# Tuning a helical minibinder against a bacterial cupin

The starting design was an 85-residue minibinder that sat with its second and third helices against a bacterial cupin.

Target sequence, possibly one domain of the full protein: MPDWRRRLGLEAHPEGGFFRRTYTSPHVTHTAGGPRPTATSIHYLLTRDEPRGRLHRNRSDILHFLLDGGPVEYVTVTSDGVLERVTLRAGDRHFLAVPGQVWKASQLVGDATHALVAEVVTPGFDYADHRFAVGEDFAHLPALRAELAPFLP

Starting binder sequence: GDYDKVKGQILLYLAIAEEAGNEEGEAHMRAMLKALEEMKDKFKALAELAKKGEATPEERRDLLQIKAIFAWRFRRFYNKYIKNR

In silico complex, binder last:
């Protein structure tokens, strides 16, 4: 496994894994939550020691680009409670767009030792737009809540 | 308040890591402090609404999740760097 943490200066993320901000656009757009950069981006890394990104959602879209490693599975849940699983895998699928307000989590699958992903958030990231999930968010859908349990704190 | 309790716990674990010369533990807690500071306005606003009894159900859940994610990070730190010493 390449030492991406050291090479890219990645730091622990509260949701799991490691990240570093790579770009904040100087251009500004207005959102319901106030002004935001038009885009921000990060490098995000899952490792065997931190193999999951916890379930969260954002008002903004998040675009994901697999750069190295994998496979990595994304689990998404729409506001209507529709769960989908999409695996990014080198040489097969390298991209996933998760629209705003869709819950997202991620995990290494198969024999993966790591996954390095570029993420672009547009409009740009601000914690005012962000929410981690808790089990109570799915209290009305107990089978879904049980399936999501590995991605909850 | 809730923000200060979380910050205090980060600073405590950072101090423990520094005294032990545990560079990885230091890096983890410094990253958590940075993340906490980035969400400070949101966290304090939610905590104030909850204290006043004015938080919506969604705002209460949002506050709960923030606290839970840091609690998970504290438990992970304890298990990895303290429990096995």
């Amino acid at each position: 496994m390449p030492d991406w943490r050291r090479r890219l200066g990645l730091e622990a993320h509260p949701e799991g894994g490691f990240f570093r901000r790579t770009y904040t656009s100087p251009h500004v757009t207005h959102t319901a939550g106030g002004p935001r950069p038009t885009a921000t981006s990060i490098h995000y890394l899952l490792t065997r020691d931190e193999p999951r990104g916890r379930l969260h959602r954002n008002r903004s879209d998040i675009l994901h680009f697999l750069l190295d490693g994998g496979p990595v599975e994304y689990v998404t849940v729409t506001s209507d409670g529709v769960l989908e699983r999409v695996t990014l895998r080198a040489g097969d699928r390298h991209f996933l767009a998760v629209p705003g307000q869709v819950w997202k989590a991620s995990q290494l699958v198969g024999d993966a030792t790591h996954a390095l992903v570029a993420e672009v958030v547009t409009p740009g990231f601000d914690y005012a737009d962000h929410r981690f999930a808790v089990g109570e968010d799915f209290a009305h859908l107990p089978a879904l809540r049980a399936e999501l349990a590995p991605f909850l704190p | 308040g809730d923000y200060d309790k979380v910050k205090g716990q980060i600073l405590l674990y950072l101090a423990i890591a520094e005294e032990a010369g545990n560079e990885e533990g230091e890096a983890h807690m410094r990253a958590m402090l940075k993340a906490l500071e980035e969400m400070k306005d949101k966290f304090k606003a939610l905590a104030e609404l909850a204290k006043k009894g004015e938080a919506t159900p969604e705002e209460r859940r949002d506050l709960l999740q923030i606290k839970a994610i840091f609690a998970w990070r504290f438990r992970r730190f304890y298990n990895k760097y303290i429990k096995n010493r």

Helix 2 ran along target residues E11 to P14 and reached across to the target's Y127. Helix 3 covered target residues R131 to D137 at one end and met the target's acidic D49/E50 loop at the other.

Every structure and binding outcome here was computed, and none was checked by experiment. Each variant was made from the best design so far and compared with it.

## Helix 3 and the strand around target F132

With I69→V applied, predicted binding to the target was reduced. The binder's I69, midway along helix 3, had rested against target P14, F132 and P153. Valine kept P14 and F132 but no longer reached P153. It is just one carbon smaller, which suggests that this nonpolar patch needed the full length of isoleucine.

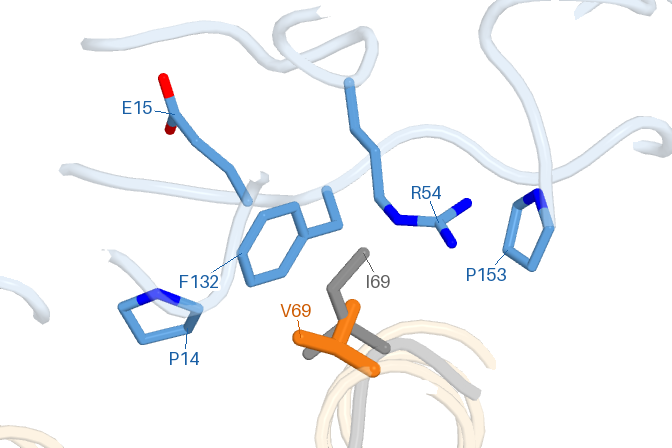
I69→V beside target P14, F132 and P153, with the old side chain in gray, the new one in orange and target residues in blue. Dashes in these pictures mark polar contacts in a single prediction; the discussion ignores those that don't recur across predictions.

Honestly, the D62→E variant looked like a big step backward in the prediction. The aspartate, earlier on helix 3, had lain against target R131, and with glutamate the binder could not be placed reliably. Both side chains are acidic, so the likely trouble was fitting an extra methylene beside that arginine.

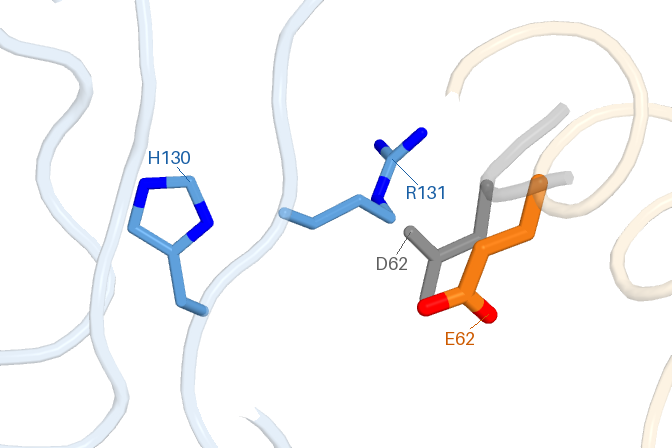
D62→E with target H130 and R131.

Think of E58→R as a major downgrade to modelled binding. The binder's E58, also on helix 3, had formed a salt bridge with target R57, and the variant had no convincing bound arrangement. Putting a positive charge opposite that arginine plausibly turned an attraction into a repulsion.

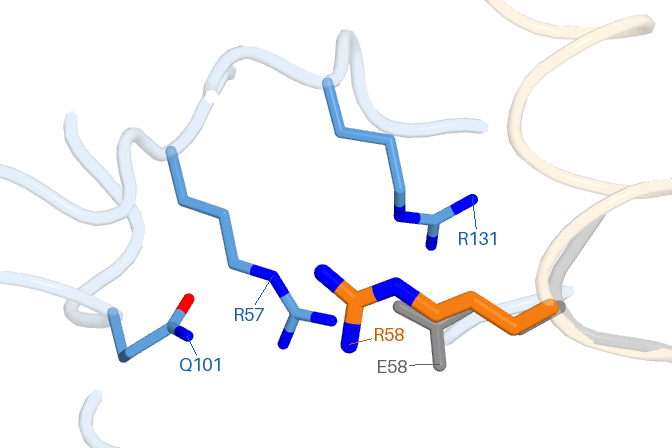
E58→R, laid onto the earlier design's pose, with target R57, Q101 and R131.

The I69→N variant, set against the best design so far, was predicted to be a far weaker binder. Where isoleucine had nestled among target P14, F132 and P153, asparagine gave no dependable complex. An amide gives up hydrogen bonds to water when it is buried, and those nonpolar rings probably offered little in return.

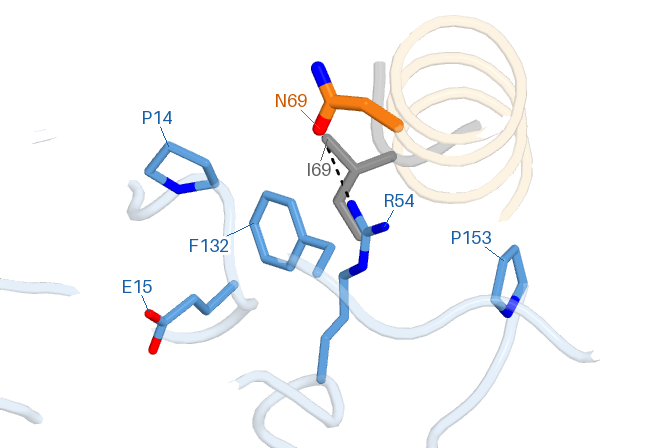
I69→N near target P14, R54, F132 and P153.

Bottom line on Q65→L: poorer predicted binding. This helix 3 glutamine had lain along target R131 to V134, hydrogen bonding to the backbone of F132 and A133. Leucine touched target F132 to V134 and picked up P153, but lost R131 and the hydrogen bonds. The binder's I69 also lost hold of target P153. A bulky side chain with no polar bonds to offer may have disturbed the neighboring packing.

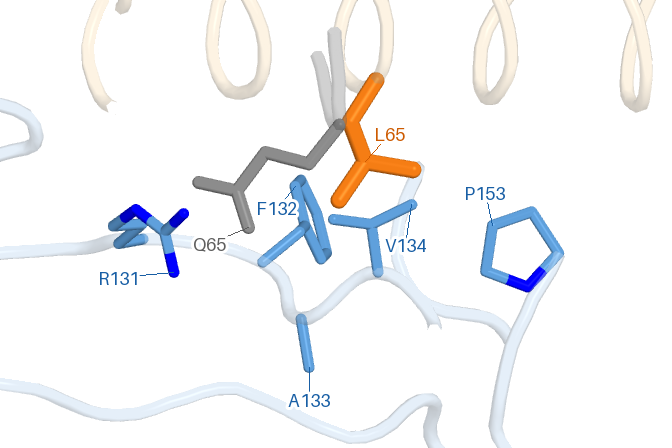
Q65→L alongside target R131 to V134 and P153.

## The surface around target A12, P14 and G16

With H28→V applied, computed binding was enhanced, and this variant replaced the start as the best design so far. The helix 2 histidine had touched target A12 and F18. Valine touched only A12, and the binder's K42 stopped leaning on target Y127. Those losses did not explain the gain, though a nonpolar side chain may have suited the alanine surface better than a polar ring.

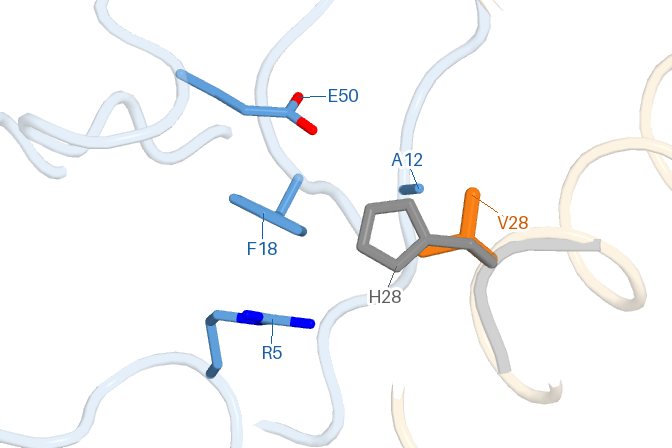
H28→V with target R5, A12, F18 and E50.

The W72→E variant, frankly, looked like a step backward for predicted binding. The helix 3 tryptophan had covered target G16 and R54. Glutamate made a salt bridge to R54 but left G16, while the binder's V28 and I69 lost contact with target A12 and P153, respectively. The new charge pair apparently could not replace the broad face of the indole ring.

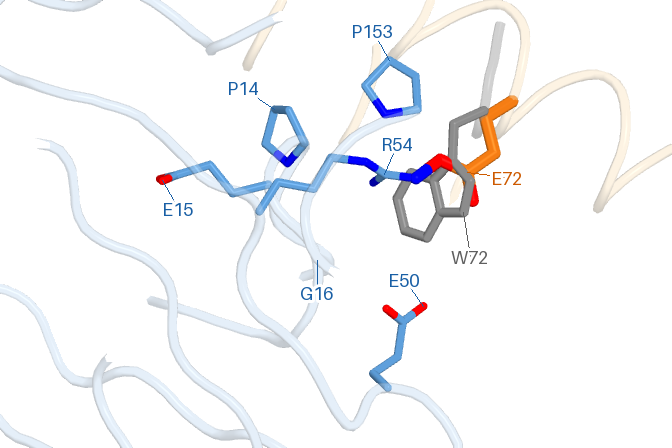
W72→E near target E15, G16, R54 and P153.

Count A35→V as a downgrade to expected binding. The alanine on helix 2 had sat against target P14. Valine kept that contact and added target Y127, against which the binder's K42 also settled again. More contact was no help here. Valine's branching may have been awkward in this spot, or its lower helix preference may have mattered.

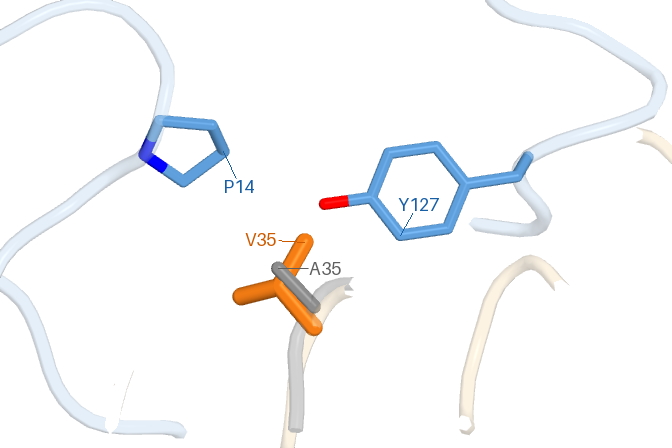
A35→V with target P14 and Y127.

The A27→K variant, compared with the best design so far, was a stronger binder in the prediction, and it was carried forward with V28. Neither residue at this helix 2 position made a lasting contact with the target. Elsewhere, the binder's I69 and W72 both gained contact with target E15, and its Q65 gained a hydrogen bond to target R131 while losing its packing against A133. The binder's E24 also no longer sat near the like-charged target D49. Any benefit was presumably indirect, and the contacts did not show how lysine produced it.

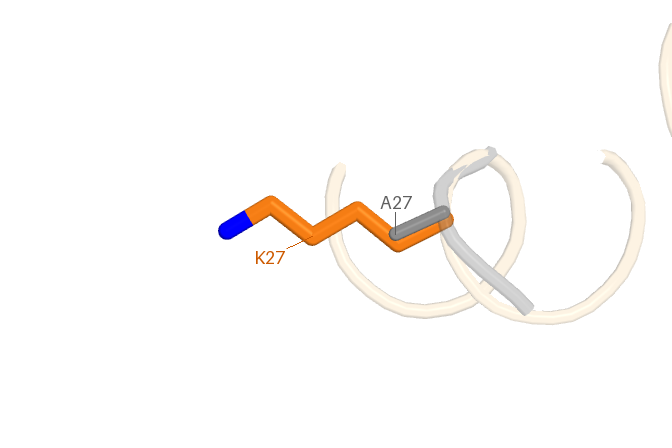
A27→K on the binder, with no target residue close enough to be drawn.

## Helix 3 near target E50 and R54

The short version on R73→Q: much poorer modelled binding. The binder's R73 had hydrogen bonded to the backbone of target H13 and formed a salt bridge with target E50. With glutamine, no trustworthy pose emerged. Being shorter and neutral, it probably could not tie those separate parts of the target together.

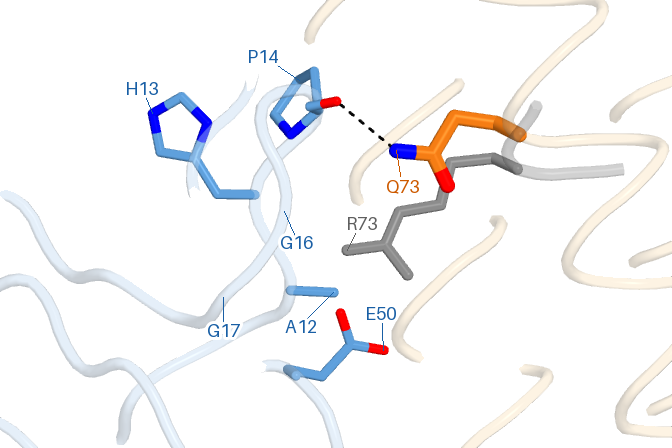
R73→Q with target H13, G17, E50 and nearby residues.

With W72→Y in place, predicted binding fell sharply. By this point the binder's tryptophan lay across target E15, G16, R54 and P153. Tyrosine retained R54 and P153 and even hydrogen bonded to R54, but it lost E15 and G16. As with glutamate, a new polar bond seemed a poor trade for that coverage.

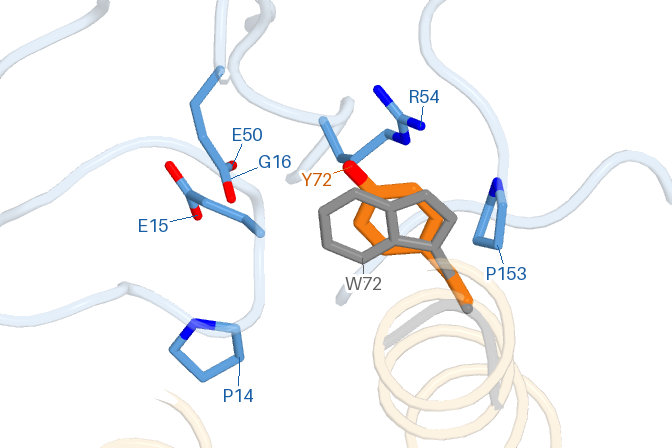
W72→Y with target E15, G16, R54 and P153.

Honestly, I69→F looked like a long step backward in computed binding. The binder's isoleucine had been surrounded by target P14, E15, R54, F132 and P153, and the phenylalanine variant could not be positioned with confidence. A rigid aromatic ring was probably too large for this space, however well its nonpolar character matched.

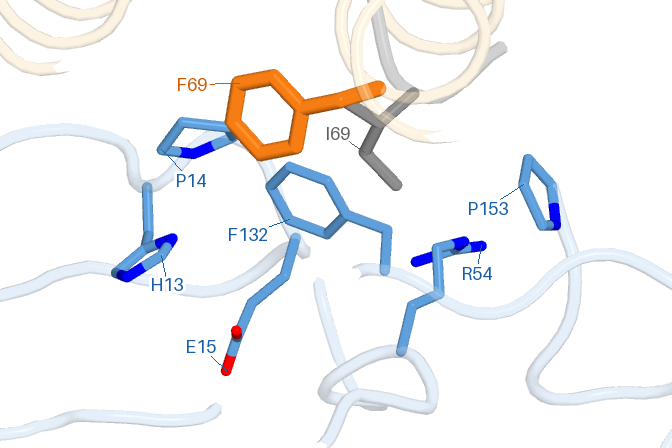
I69→F, laid onto the earlier design's pose, with target P14, E15, R54, F132 and P153.

Think of W72→F as a severe downgrade to predicted binding. Like tyrosine, phenylalanine held on to target R54 and P153 and gave up E15 and G16. New packing between the binder's K34 and target E11 did not make up the difference. Together, the swaps at position 72 suggested that aromatic character alone was insufficient and that the reach of tryptophan's fused rings mattered.

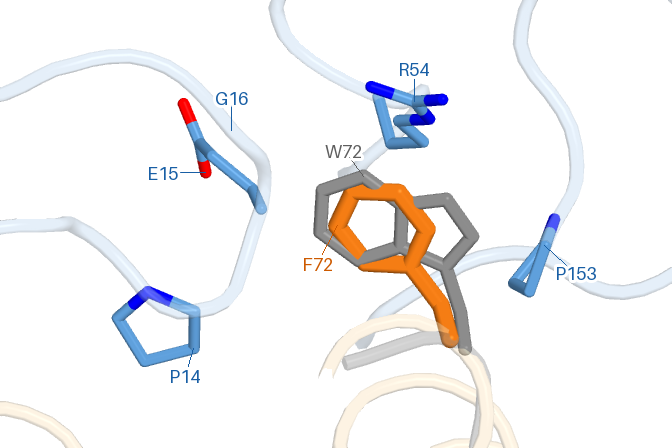
W72→F beside target E15, G16, R54 and P153.

## The middle of helix 3, facing target F132 and V134

The Q65→G variant, set against the best design so far, was predicted to be a far stronger binder, and G65 joined K27 and V28 from here on. The glutamine had been hydrogen bonding to target R131, D137 and the F132 backbone, and resting on F132 and V134. Glycine only grazed F132 and V134. Meanwhile, the binder's E58 regained its salt bridge to target R57, its R61 packed against target D137, and its D62 settled back onto target R131.

Glycine usually destabilizes a helix, and this swap also gave up hydrogen bonds. My reading is that removing the side chain let this end of helix 3 seat better. That would also fit the earlier leucine result, where the hydrogen bonds went but the bulk stayed.

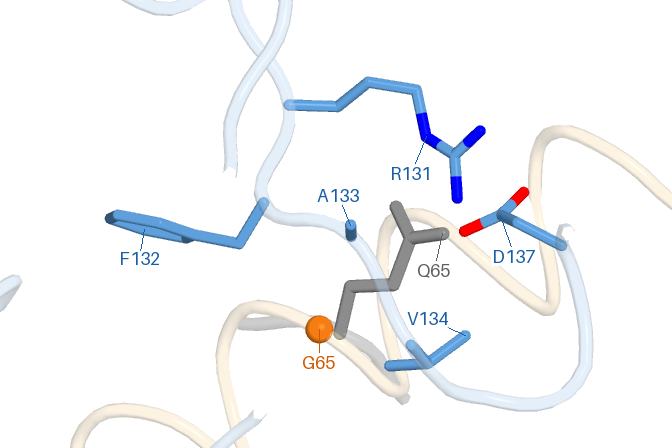
Q65→G with target R131 to V134 and D137.

Bottom line on I66→M: predicted binding was essentially unaffected. The binder's isoleucine had only brushed target F132, whereas the longer, more flexible methionine rested against it. The added contact brought no clear benefit, so I66 stayed.

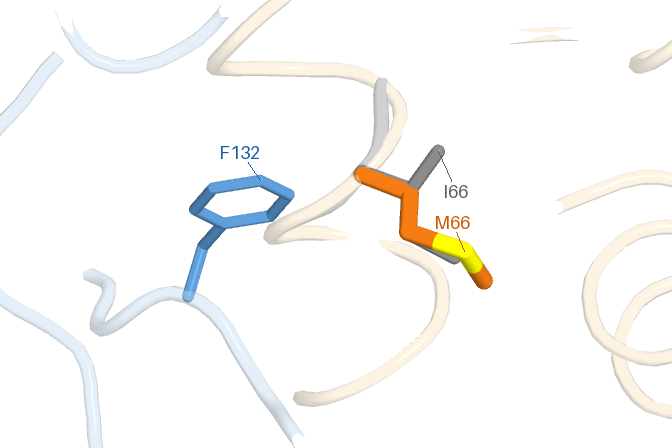
I66→M next to target F132.

With L64→R applied, modelled binding was roughly maintained. The binder's leucine had contacted target V134, and arginine kept that contact while extending to target E136. Despite the opposite charges, no salt bridge appeared, which may be why nothing was gained. The swap was not kept.

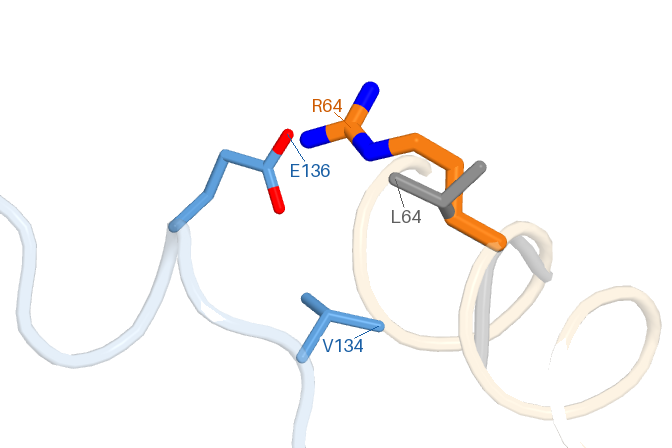
L64→R with target V134 and E136.

To be honest, the I69→R variant looked like a setback for predicted binding. Arginine kept isoleucine's contacts with target P14, R54 and F132 but lost E15 and P153, as did the binder's W72. It also brought a positive charge close to target R54. The binder's I66 gained packing against target F132, and its R73 gained a hydrogen bond to the backbone of target G17, but repulsion and lost packing probably outweighed these. Arginine's flexible hydrocarbon stem may explain why it cost less than asparagine or phenylalanine had in earlier designs.

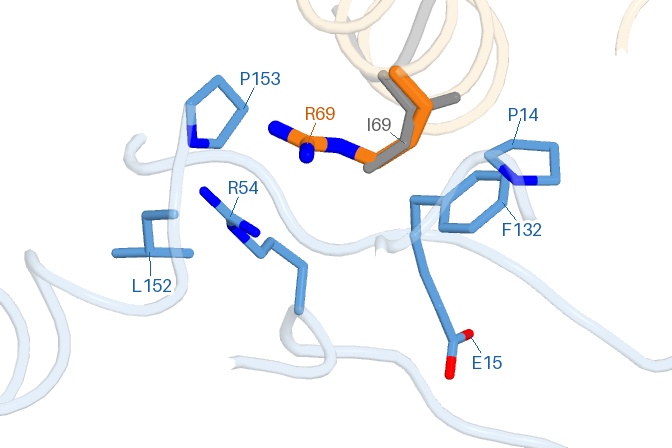
I69→R among target P14, E15, R54, F132 and P153.

Consider L64→E a neutral swap for computed binding. Glutamate only skimmed target V134, where leucine had made steady contact. Since neither a positive nor a negative replacement mattered much, this binder position appeared to contribute little, and L64 stayed.

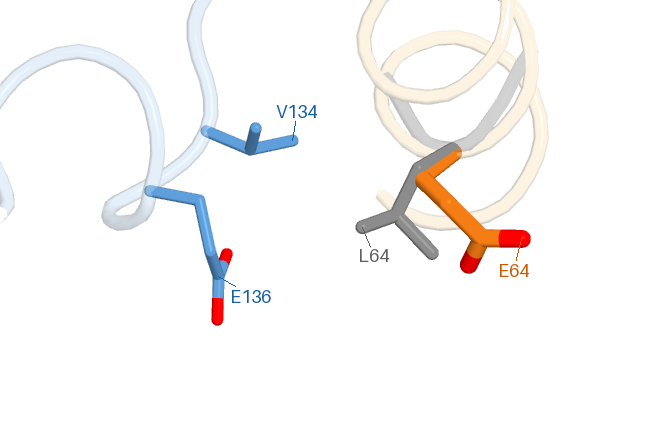
L64→E beside target V134 and E136.

## Helix 2 at target A12

The V28→M variant, set against the best design so far, was predicted to be about an equivalent binder. Methionine lay against target A12 just as valine had, while the binder's M32 lost its contact with target H13. A modest nonpolar contact seemed to be enough here, and valine was retained.

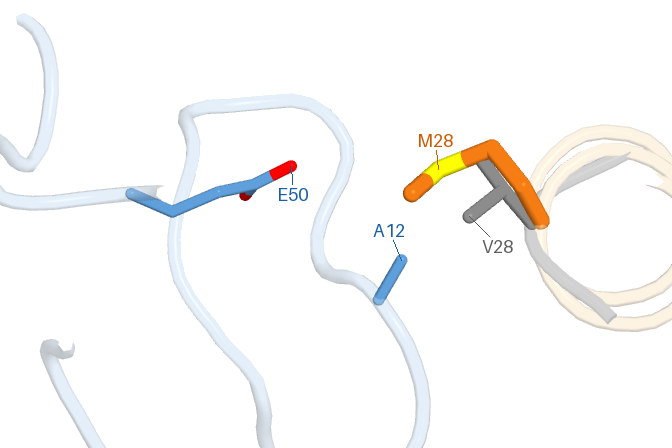
V28→M with target A12 and E50.

## The whole interface

The best design overall was A27→K/H28→V/Q65→G. It was predicted to bind far better than the start, and its interface was modelled with confidence.

Final binder sequence: GDYDKVKGQILLYLAIAEEAGNEEGEKVMRAMLKALEEMKDKFKALAELAKKGEATPEERRDLLGIKAIFAWRFRRFYNKYIKNR

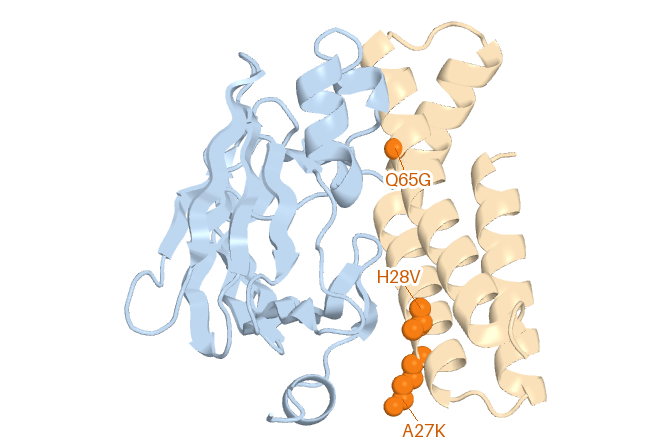
The whole final complex, with the target in pale blue, the binder in pale orange and the side chains that differ from the start as orange spheres.

The predictions favored a binder anchored through helix 3, with I69 and W72 covering the target surface formed by P14, E15, G16, R54, F132 and P153. Position 69 did best with isoleucine, ahead of smaller, polar, aromatic and positively charged replacements. Position 72 needed tryptophan's breadth, and neither a smaller ring nor a salt bridge substituted for it.

Around that core, they favored charges complementary to the target: binder E58 opposite target R57, the short D62 against target R131, and R73 linking target E50 with the H13 backbone. The binder's R61, R76 and K80 also paired with acidic target residues, though no swap tested them. At binder position 65, facing target F132 and V134, glycine was strongly preferred to glutamine, while positions 64 and 66 tolerated the swaps tried.

On helix 2, the predictions favored valine or methionine at 28 against target A12, a small alanine at 35 against target P14, and lysine at 27, outside the direct interface. The things to avoid were bulk at 35 or 65, a reversed charge at 58, a lost charge at 73, and the assumption that a conservative swap at 62, 69 or 72 would be harmless.